Designing a minibinder for a Pseudomonas DUF4142 protein

The binder covers a mostly helical surface of a DUF4142 domain-containing protein from Pseudomonas, where nonpolar side chains lie among charged residues and loops. The starting binder has 65 residues and meets this surface mainly through its second helix. All structures and outcomes here are computed predictions, not measurements.

Target: MGISGTRLTSLALGLGMSLTCAAASNTFVDEASSAGMAEIETSKLALQKSSSADVKAFANQMLTDHSAANKELAALAGKLAIKVPDDTALSRNAEKMALKVPDGASFDAAYAKHQVDAHEQTIKLFTEQSRSTAAPSEMAAFASKTLPTLKHHLDMAKKLQAQHQKIN

Starting binder: DEEVKRALKALQQRIADATLEELKREGYSPEETDTIMRYVKKALHYFGSIFLIAYGARKAERDNQ

In silico complex, binder last:
């Protein structure tokens, strides 16, 4: 032990607003936060690249619902002292990436196909979490609560894909 | 298409692994490493999604030529 044991001795019991001195990681929170961020940003991209009313309506719904879900997840994670990965810098880079993405019917088809695939993967993630008995139980509850919306989104995405799959 | 998705996932994993090894080599603490790696994985997911849409759209343009 040759070092003084002062590493934790200056620990004042915090009574400030910060409850994150020992924030934990959580695999579901990481993956769900990432999936939601990707949905938000790809839907913003769709609003820029598509001229199709149904694609834009779908993208607006995704933007609204996934923004709300990610806010709820972040608030829940905060109450439970669970880390949420920062994504501020990623949002700023979306405009630069958009310059390189084709628009029009080719975009619409690729976006719709991606939305089916992405929601299938996210539903799998949330289904597994909804059945989990691991602490904290609030994450299983969040997943269970969110699944009906994700399943509705998948149905919408499949219809959108059917309407746009004919790219010759 | 499935080949491109598999190749992308493999590339993302290799980037994550190489980043982790470099952080350890540079002497970052376990806490710092965890924080950075969680950001890196989120970034890889985001950029991967944009890539797949762009790739699909460009392929569709070529197929319609």
């Amino acid at each position: 032990m040759g070092i003084s044991g002062t590493r934790l001795t200056s620990l004042a019991l915090g009574l400030g607003m910060s409850l994150t001195c020992a924030a934990a990681s959580n695999t579901f929170v990481d993956e769900a936060s990432s999936a939601g961020m990707a949905e938000i940003e790809t839907s913003k991209l769709a609003l820029q690249k598509s001229s199709s009313a149904d694609v834009k309506a779908f993208a607006n719904q995704m933007l609204t619902d996934h923004s709300a879900a990610n806010k709820e997840l972040a608030a829940l994670a905060g109450k439970l002292a669970i880390k949420v990965p920062d994504d501020t810098a990623l949002s700023r880079n979306a405009e630069k990436m958009a310059l390189k993405v084709p628009d029009g019917a080719s975009f619409d088809a690729a976006y719709a196909k991606h939305q089916v695939d992405a929601h299938e993967q996210t539903i799998k993630l949330f289904t597994e979490q909804s059945r989990s008995t691991a602490a904290p139980s609030e994450m299983a509850a969040f997943a269970s609560k969110t699944l009906p919306t994700l399943k509705h989104h998948l149905d919408m995405a499949k219809k959108l894909q059917a309407q746009h799959q004919k790219i010759n | 298409d499935e080949e491109v998705k598999r190749a992308l996932k493999a590339l993302q994993q290799r980037i994550a692994d190489a980043t982790l090894e470099e952080l350890k080599r540079e002497g970052y603490s376990p806490e710092e490493t965890d924080t950075i790696m969680r950001y890196v994985k989120k970034a890889l997911h985001y950029f991967g999604s944009i890539f797949l849409i762009a790739y699909g759209a460009r392929k569709a343009e070529r197929d319609n030529q």

Every change is to the binder. Each candidate is built from and compared with the current lead, initially the starting design.

1. Binder R38 forms a salt bridge with target D30, and R58 hydrogen-bonds to the backbone of target K100. Is R38→P/R58→V predicted to help or hurt binding? Result: It hurts badly. No reliable complex emerges. Neither replacement can make those bonds, and proline probably disrupts the helix.

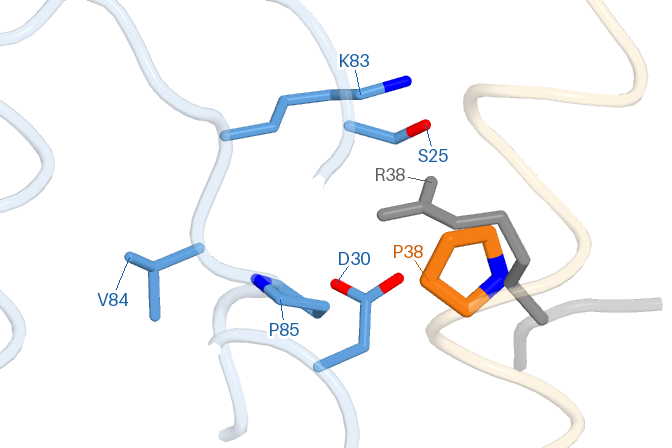
R38→P near target D30, K83 and P85, with old side chains gray, new ones orange and target residues blue. Here and below, any dashes link polar atoms that lie close in one sampled model; some don't hold up in repeat predictions, and the text doesn't count them.

2. Binder K42 bonds with target S33, D87 and the P85 backbone, while R58 reaches target K100 and P102. Should K42→N/R58→K be avoided? Result: Yes, predicted binding drops. N42 hydrogen-bonds to target S34 and touches L90 but loses the D87 salt bridge, and K58 only grazes P102. The original reach and bonding probably matter.

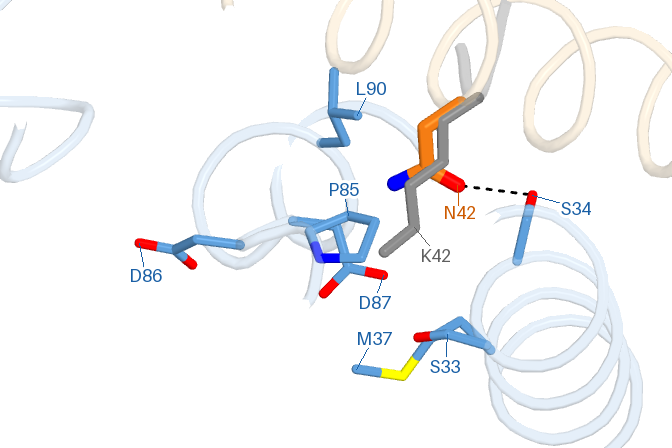
K42→N near target S34, D87 and L90.

3. Binder A57 rests against target P102 and S106, and R58 also touches P102. How does A57→L/R58→M rate? Result: It hurts predicted binding severely. The binder has no dependable placement. Leucine may crowd the target, and methionine cannot replace arginine's hydrogen bond.

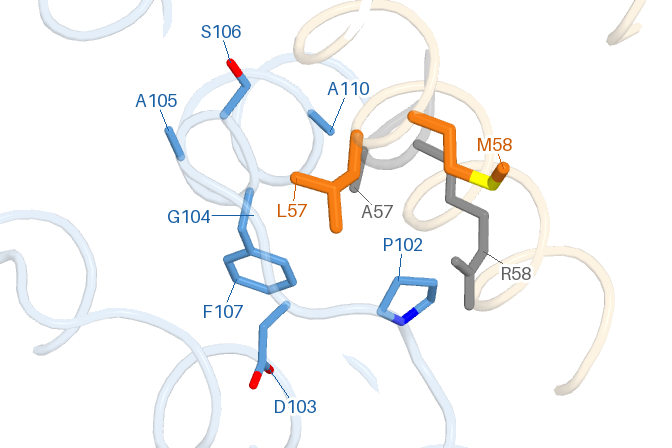
A57→L/R58→M near target P102 and S106.

4. Binder K42 pairs with target D87, while S49 skims target A38, T42 and H114. Would K42→W/S49→L make the binder better or worse? Result: Much worse, by prediction. No convincing bound arrangement appears. Tryptophan likely fits poorly where lysine supplies charge and hydrogen bonds, though leucine may share the blame.

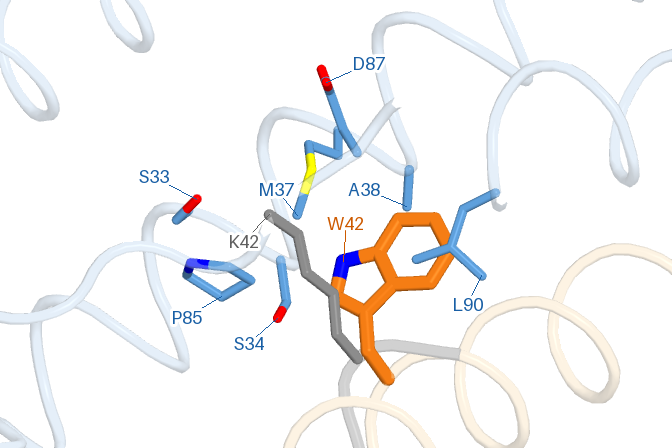
K42→W near target S33, P85 and D87.

5. Binder T35 hardly reaches target K83, and Y46 contacts target E41, L90 and A94. Does T35→D/Y46→L help or hurt predicted binding? Result: It helps greatly, and this candidate becomes the current lead. D35 forms a salt bridge with target K83. L46 keeps E41 and L90 and adds M37, while binder I50 now meets target A94. Complementary charge and a better nonpolar fit may both contribute.

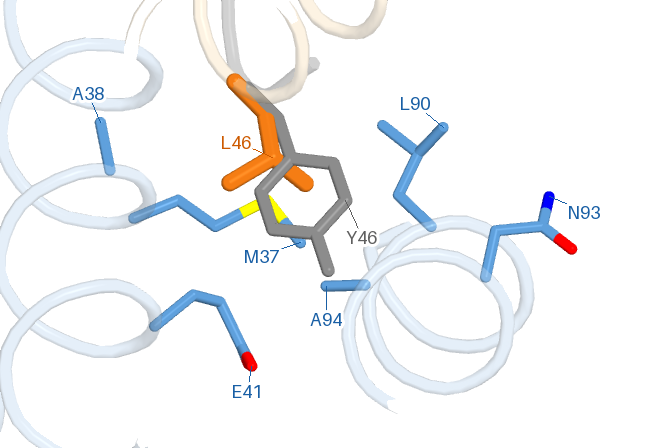
Y46→L near target M37, E41 and L90.

6. Binder F47 lies across target L90, N93 and M97, while S49 has little contact. Should F47→I/S49→Y be avoided? Result: Yes, modelled binding weakens. Y49 presses against target A38, T42, H114 and A118, but I47 keeps only M97. The added bulk may strain the fit or fail to offset the lost ring.

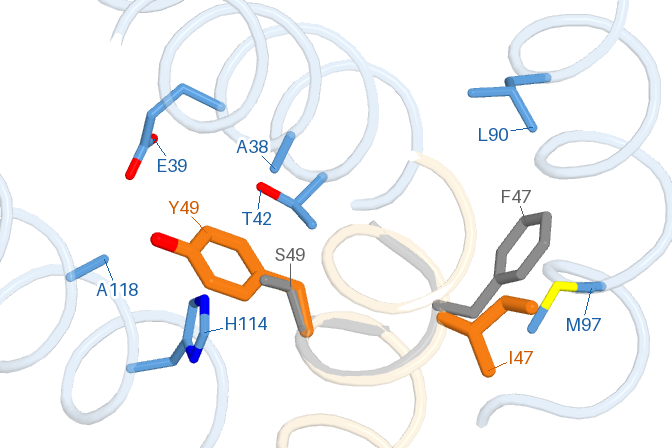
F47→I/S49→Y near target T42, L90, M97 and H114.

7. Binder A57 and E61 both touch target P102 and S106. How does A57→Y/E61→L rate? Result: It hurts predicted binding. Y57 adds a hydrogen bond to the backbone of target D103, but L61 pulls away from P102, and binder R58 loses its bond to target K100. The ring may displace this end of the helix.

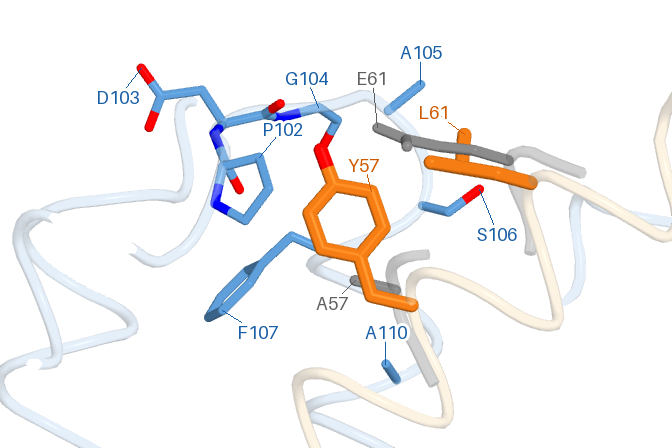
A57→Y/E61→L near target P102, D103 and S106.

8. Binder H45 touches target S34 and A35, and I53 nestles among target T42, F107, Y111 and H114. Would H45→L/I53→L be better or worse? Result: Worse, by prediction. L45 trades target A35 for A38, and L53 loses F107. Isoleucine's branching may suit this aromatic pocket better.

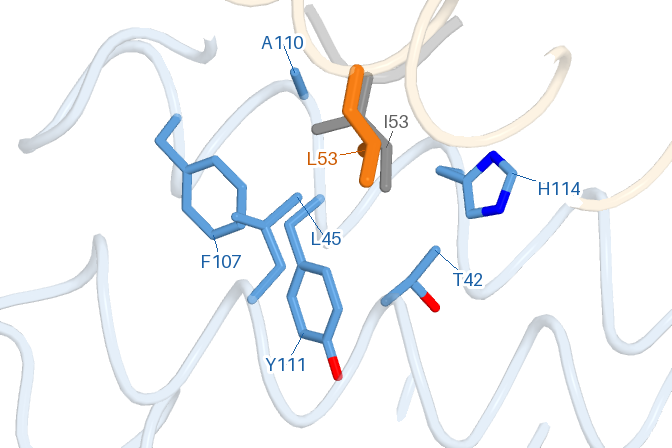
I53→L near target T42, F107, Y111 and H114.

9. Binder F47 covers target L90, N93 and M97, and I53 occupies the aromatic pocket. Does F47→Q/I53→T help or hurt? Result: It hurts computed binding. Q47 retains only M97, while T53 gains target A110 but loses T42 and H114. Smaller, more polar side chains probably bury these surfaces less well.

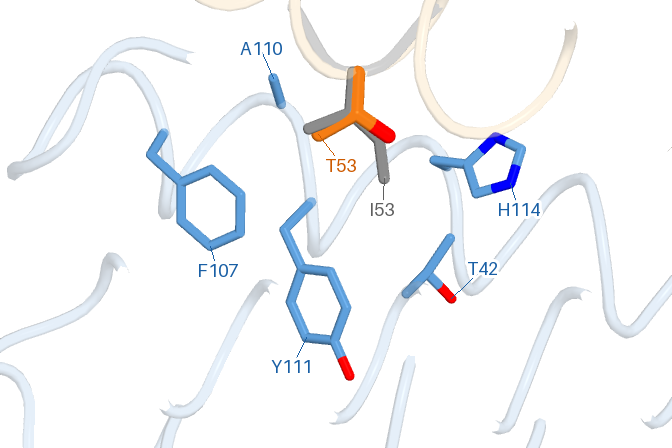
I53→T near target F107, A110 and Y111.

10. Binder E26 has no lasting target contact, and A60 touches target S106. Should E26→R/A60→I be avoided? Result: No, predicted binding improves, and this becomes the current lead. I60 extends to target A109, while R26 stays off the interface. Extra nonpolar contact is a plausible cause, though the charge reversal could act indirectly.

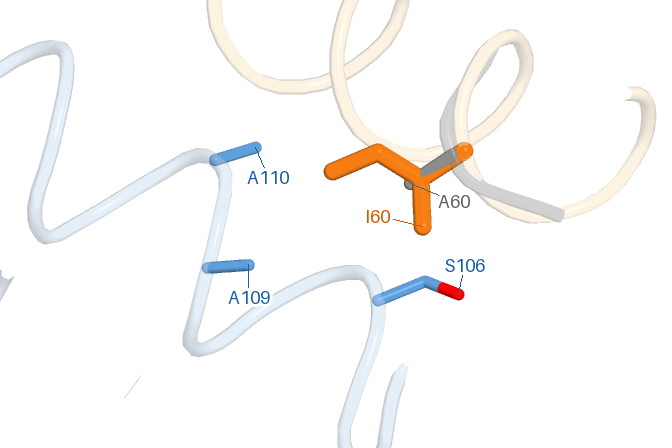
A60→I near target S106 and A109.

11. Binder S49 brushes target A38, T42 and H114, and N64 hydrogen-bonds to the backbone of target I167. How does S49→T/N64→H rate? Result: Neutral for predicted binding, so the current lead stays. T49 settles against H114, and H64 keeps the bond while leaning on I167. These modest additions apparently matter little.

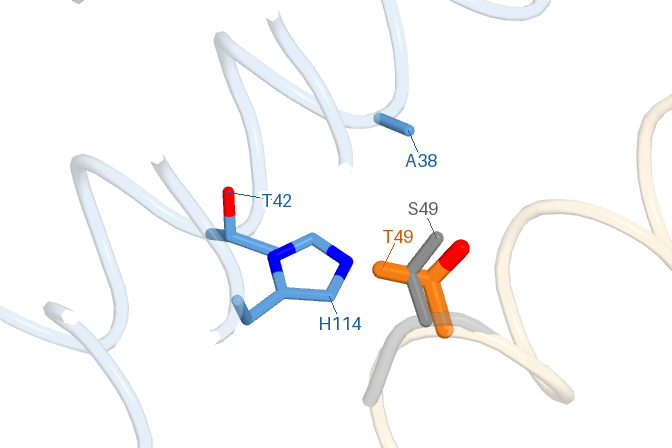
S49→T near target A38, T42 and H114.

12. Binder Y39 touches target L90, and L46 contacts target M37, E41 and L90. Would Y39→F/L46→K be better or worse? Result: Far worse, by prediction. F39 adds target A89, and K46 keeps leucine's partners and hydrogen-bonds to the L90 backbone. However, binder F47 loses target N93, and I50 loses A94. Burying a charge in this largely nonpolar site may be costly, even beside target E41.

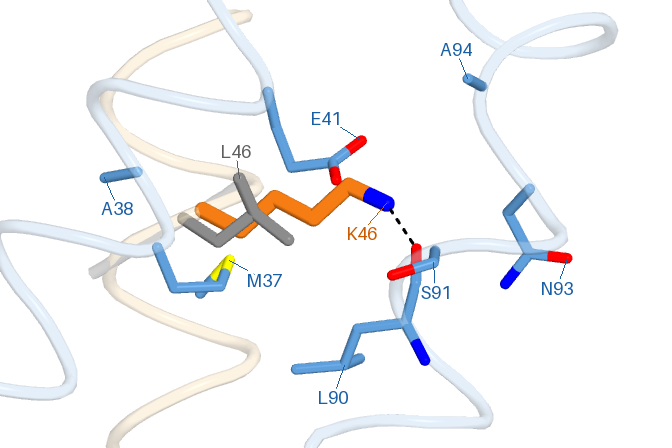
L46→K near target M37, E41 and L90.

13. Binder A16 makes no regular target contact, while H45 touches target S34 and A35. Does A16→L/H45→F help or hurt? Result: It helps predicted binding, and this becomes the current lead. F45 also covers target A38, and binder K42 regains a hydrogen bond to the backbone of target P85. A nonpolar ring likely suits these small residues. L16 remains off the interface but could stabilize the binder.

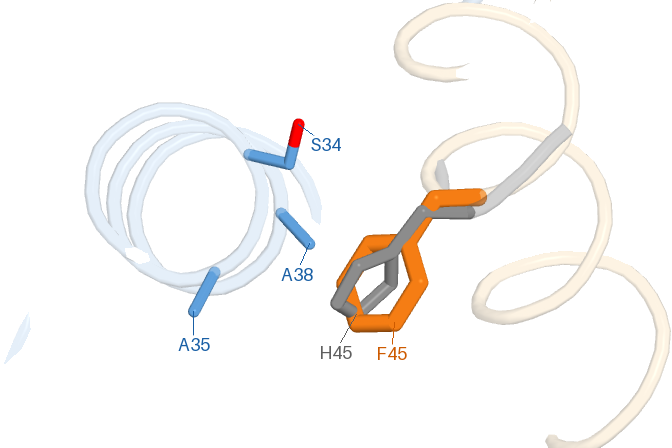
H45→F near target S34, A35 and A38.

14. Binder F45 covers target S34, A35 and A38, and A57 sits against target P102 and S106. Should F45→E/A57→K be avoided? Result: Yes, predicted binding falls sharply. The complex cannot be modelled with confidence. Both changes put charge where nonpolar groups fit, and lysine may also be too long.

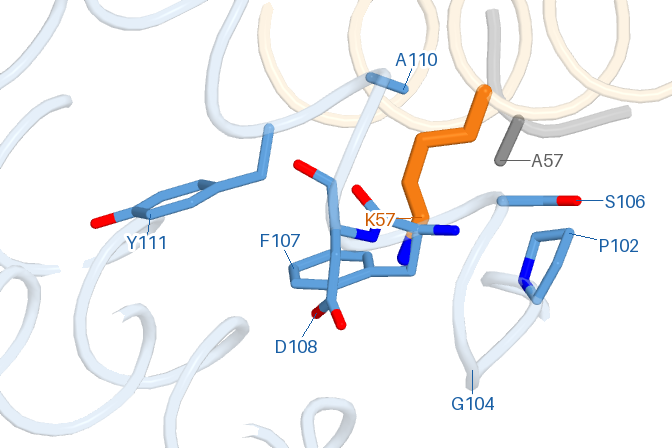
A57→K laid onto the current lead's pose, near target P102, S106 and F107.

15. Neither binder Y28, in a loop, nor E32 contacts the target consistently. How does Y28→F/E32→A rate? Result: Neutral for computed binding, and the current lead stays. F28 touches target L8, while A32 makes no stable contact. Both positions probably lie too far from the main interface to matter much.

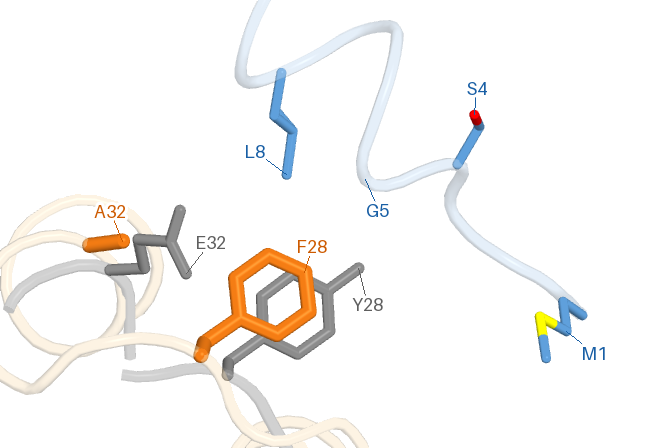
Y28→F/E32→A with target M1, S4, G5 and L8.

16. Binder Y39 contacts target D86, D87 and L90, and I50 lies on target A94 and M97. Would Y39→F/I50→A be better or worse? Result: Worse, by prediction. F39 keeps only L90, A50 keeps only M97, and binder R38 loses its salt bridge to target D30. Tyrosine's hydroxyl may suit the acidic loop, and alanine probably leaves a gap.

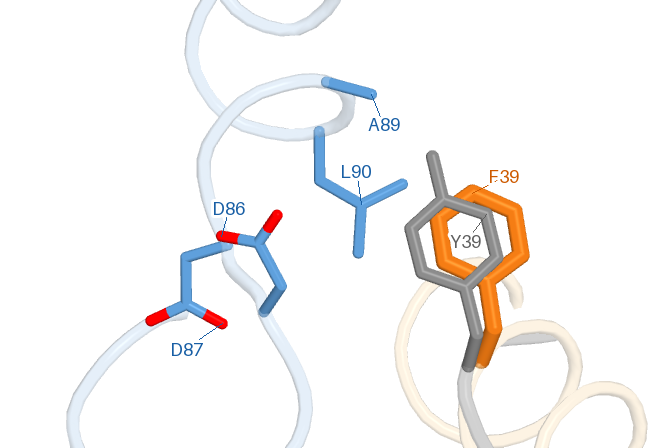
Y39→F near target D86, D87 and L90.

17. Binder S49 grazes target A38, T42 and H114, while I60 touches target S106 and A109. Does S49→N/I60→V help or hurt predicted binding? Result: Neither, so the current lead stays. N49 meets A38 and hydrogen-bonds to H114, and V60 keeps isoleucine's partners. Valine seems large enough here, and the new bond brings no evident gain.

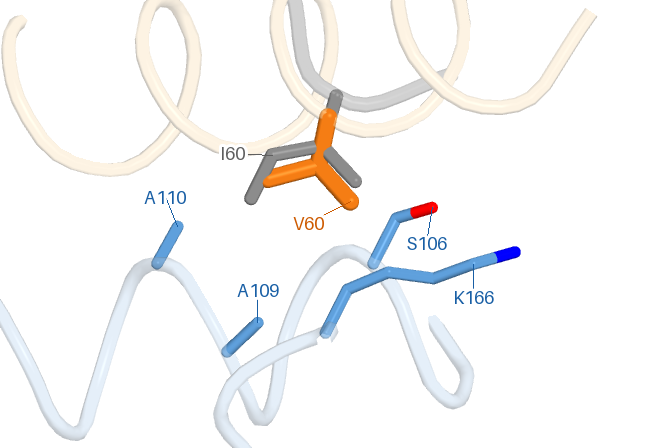
I60→V near target S106 and A109.

The best design overall is candidate 13, carrying A16→L/E26→R/T35→D/H45→F/Y46→L/A60→I. Its modelled interface is confident, and it is predicted to bind far better than the start.

Final binder: DEEVKRALKALQQRILDATLEELKRRGYSPEETDDIMRYVKKALFLFGSIFLIAYGARKIERDNQ

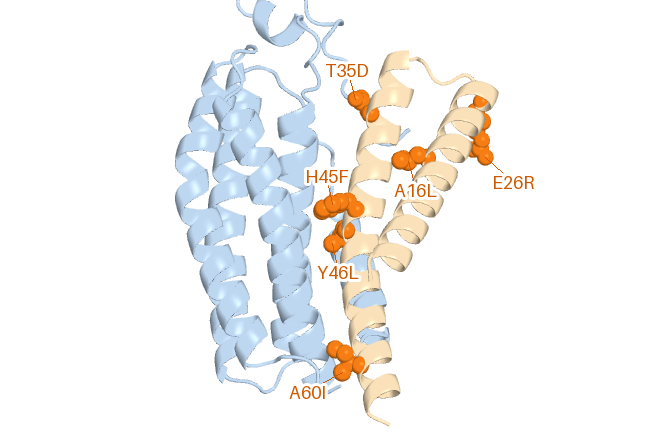
The final complex, with the target pale blue, the binder pale orange and side chains that differ from the start as orange spheres.

What does this target want from a binder? Because the changes come in pairs, preferences at single positions are inferences. At one end of the second helix, the predictions favor complementary charges: binder D35, R38 and K42 against target K83, D30 and D87, with binder Y39 beside the acidic loop.

In the middle, they favor nonpolar side chains of particular shapes: binder F45 over target S34, A35 and A38, L46 against M37 and L90, F47 and I50 on M97, and I53 in the pocket lined by F107, Y111 and H114. Binder position 49 tolerates serine, threonine or asparagine.

At the far end, they favor a small binder A57, R58 bonding to the backbone of target K100, and isoleucine or valine at 60 against target S106 and A109. They argue against proline within this helix, charge at binder positions 45 or 46, bulk at 49 or 57, smaller residues at 47, 50 or 53, and replacing R38, K42 or R58.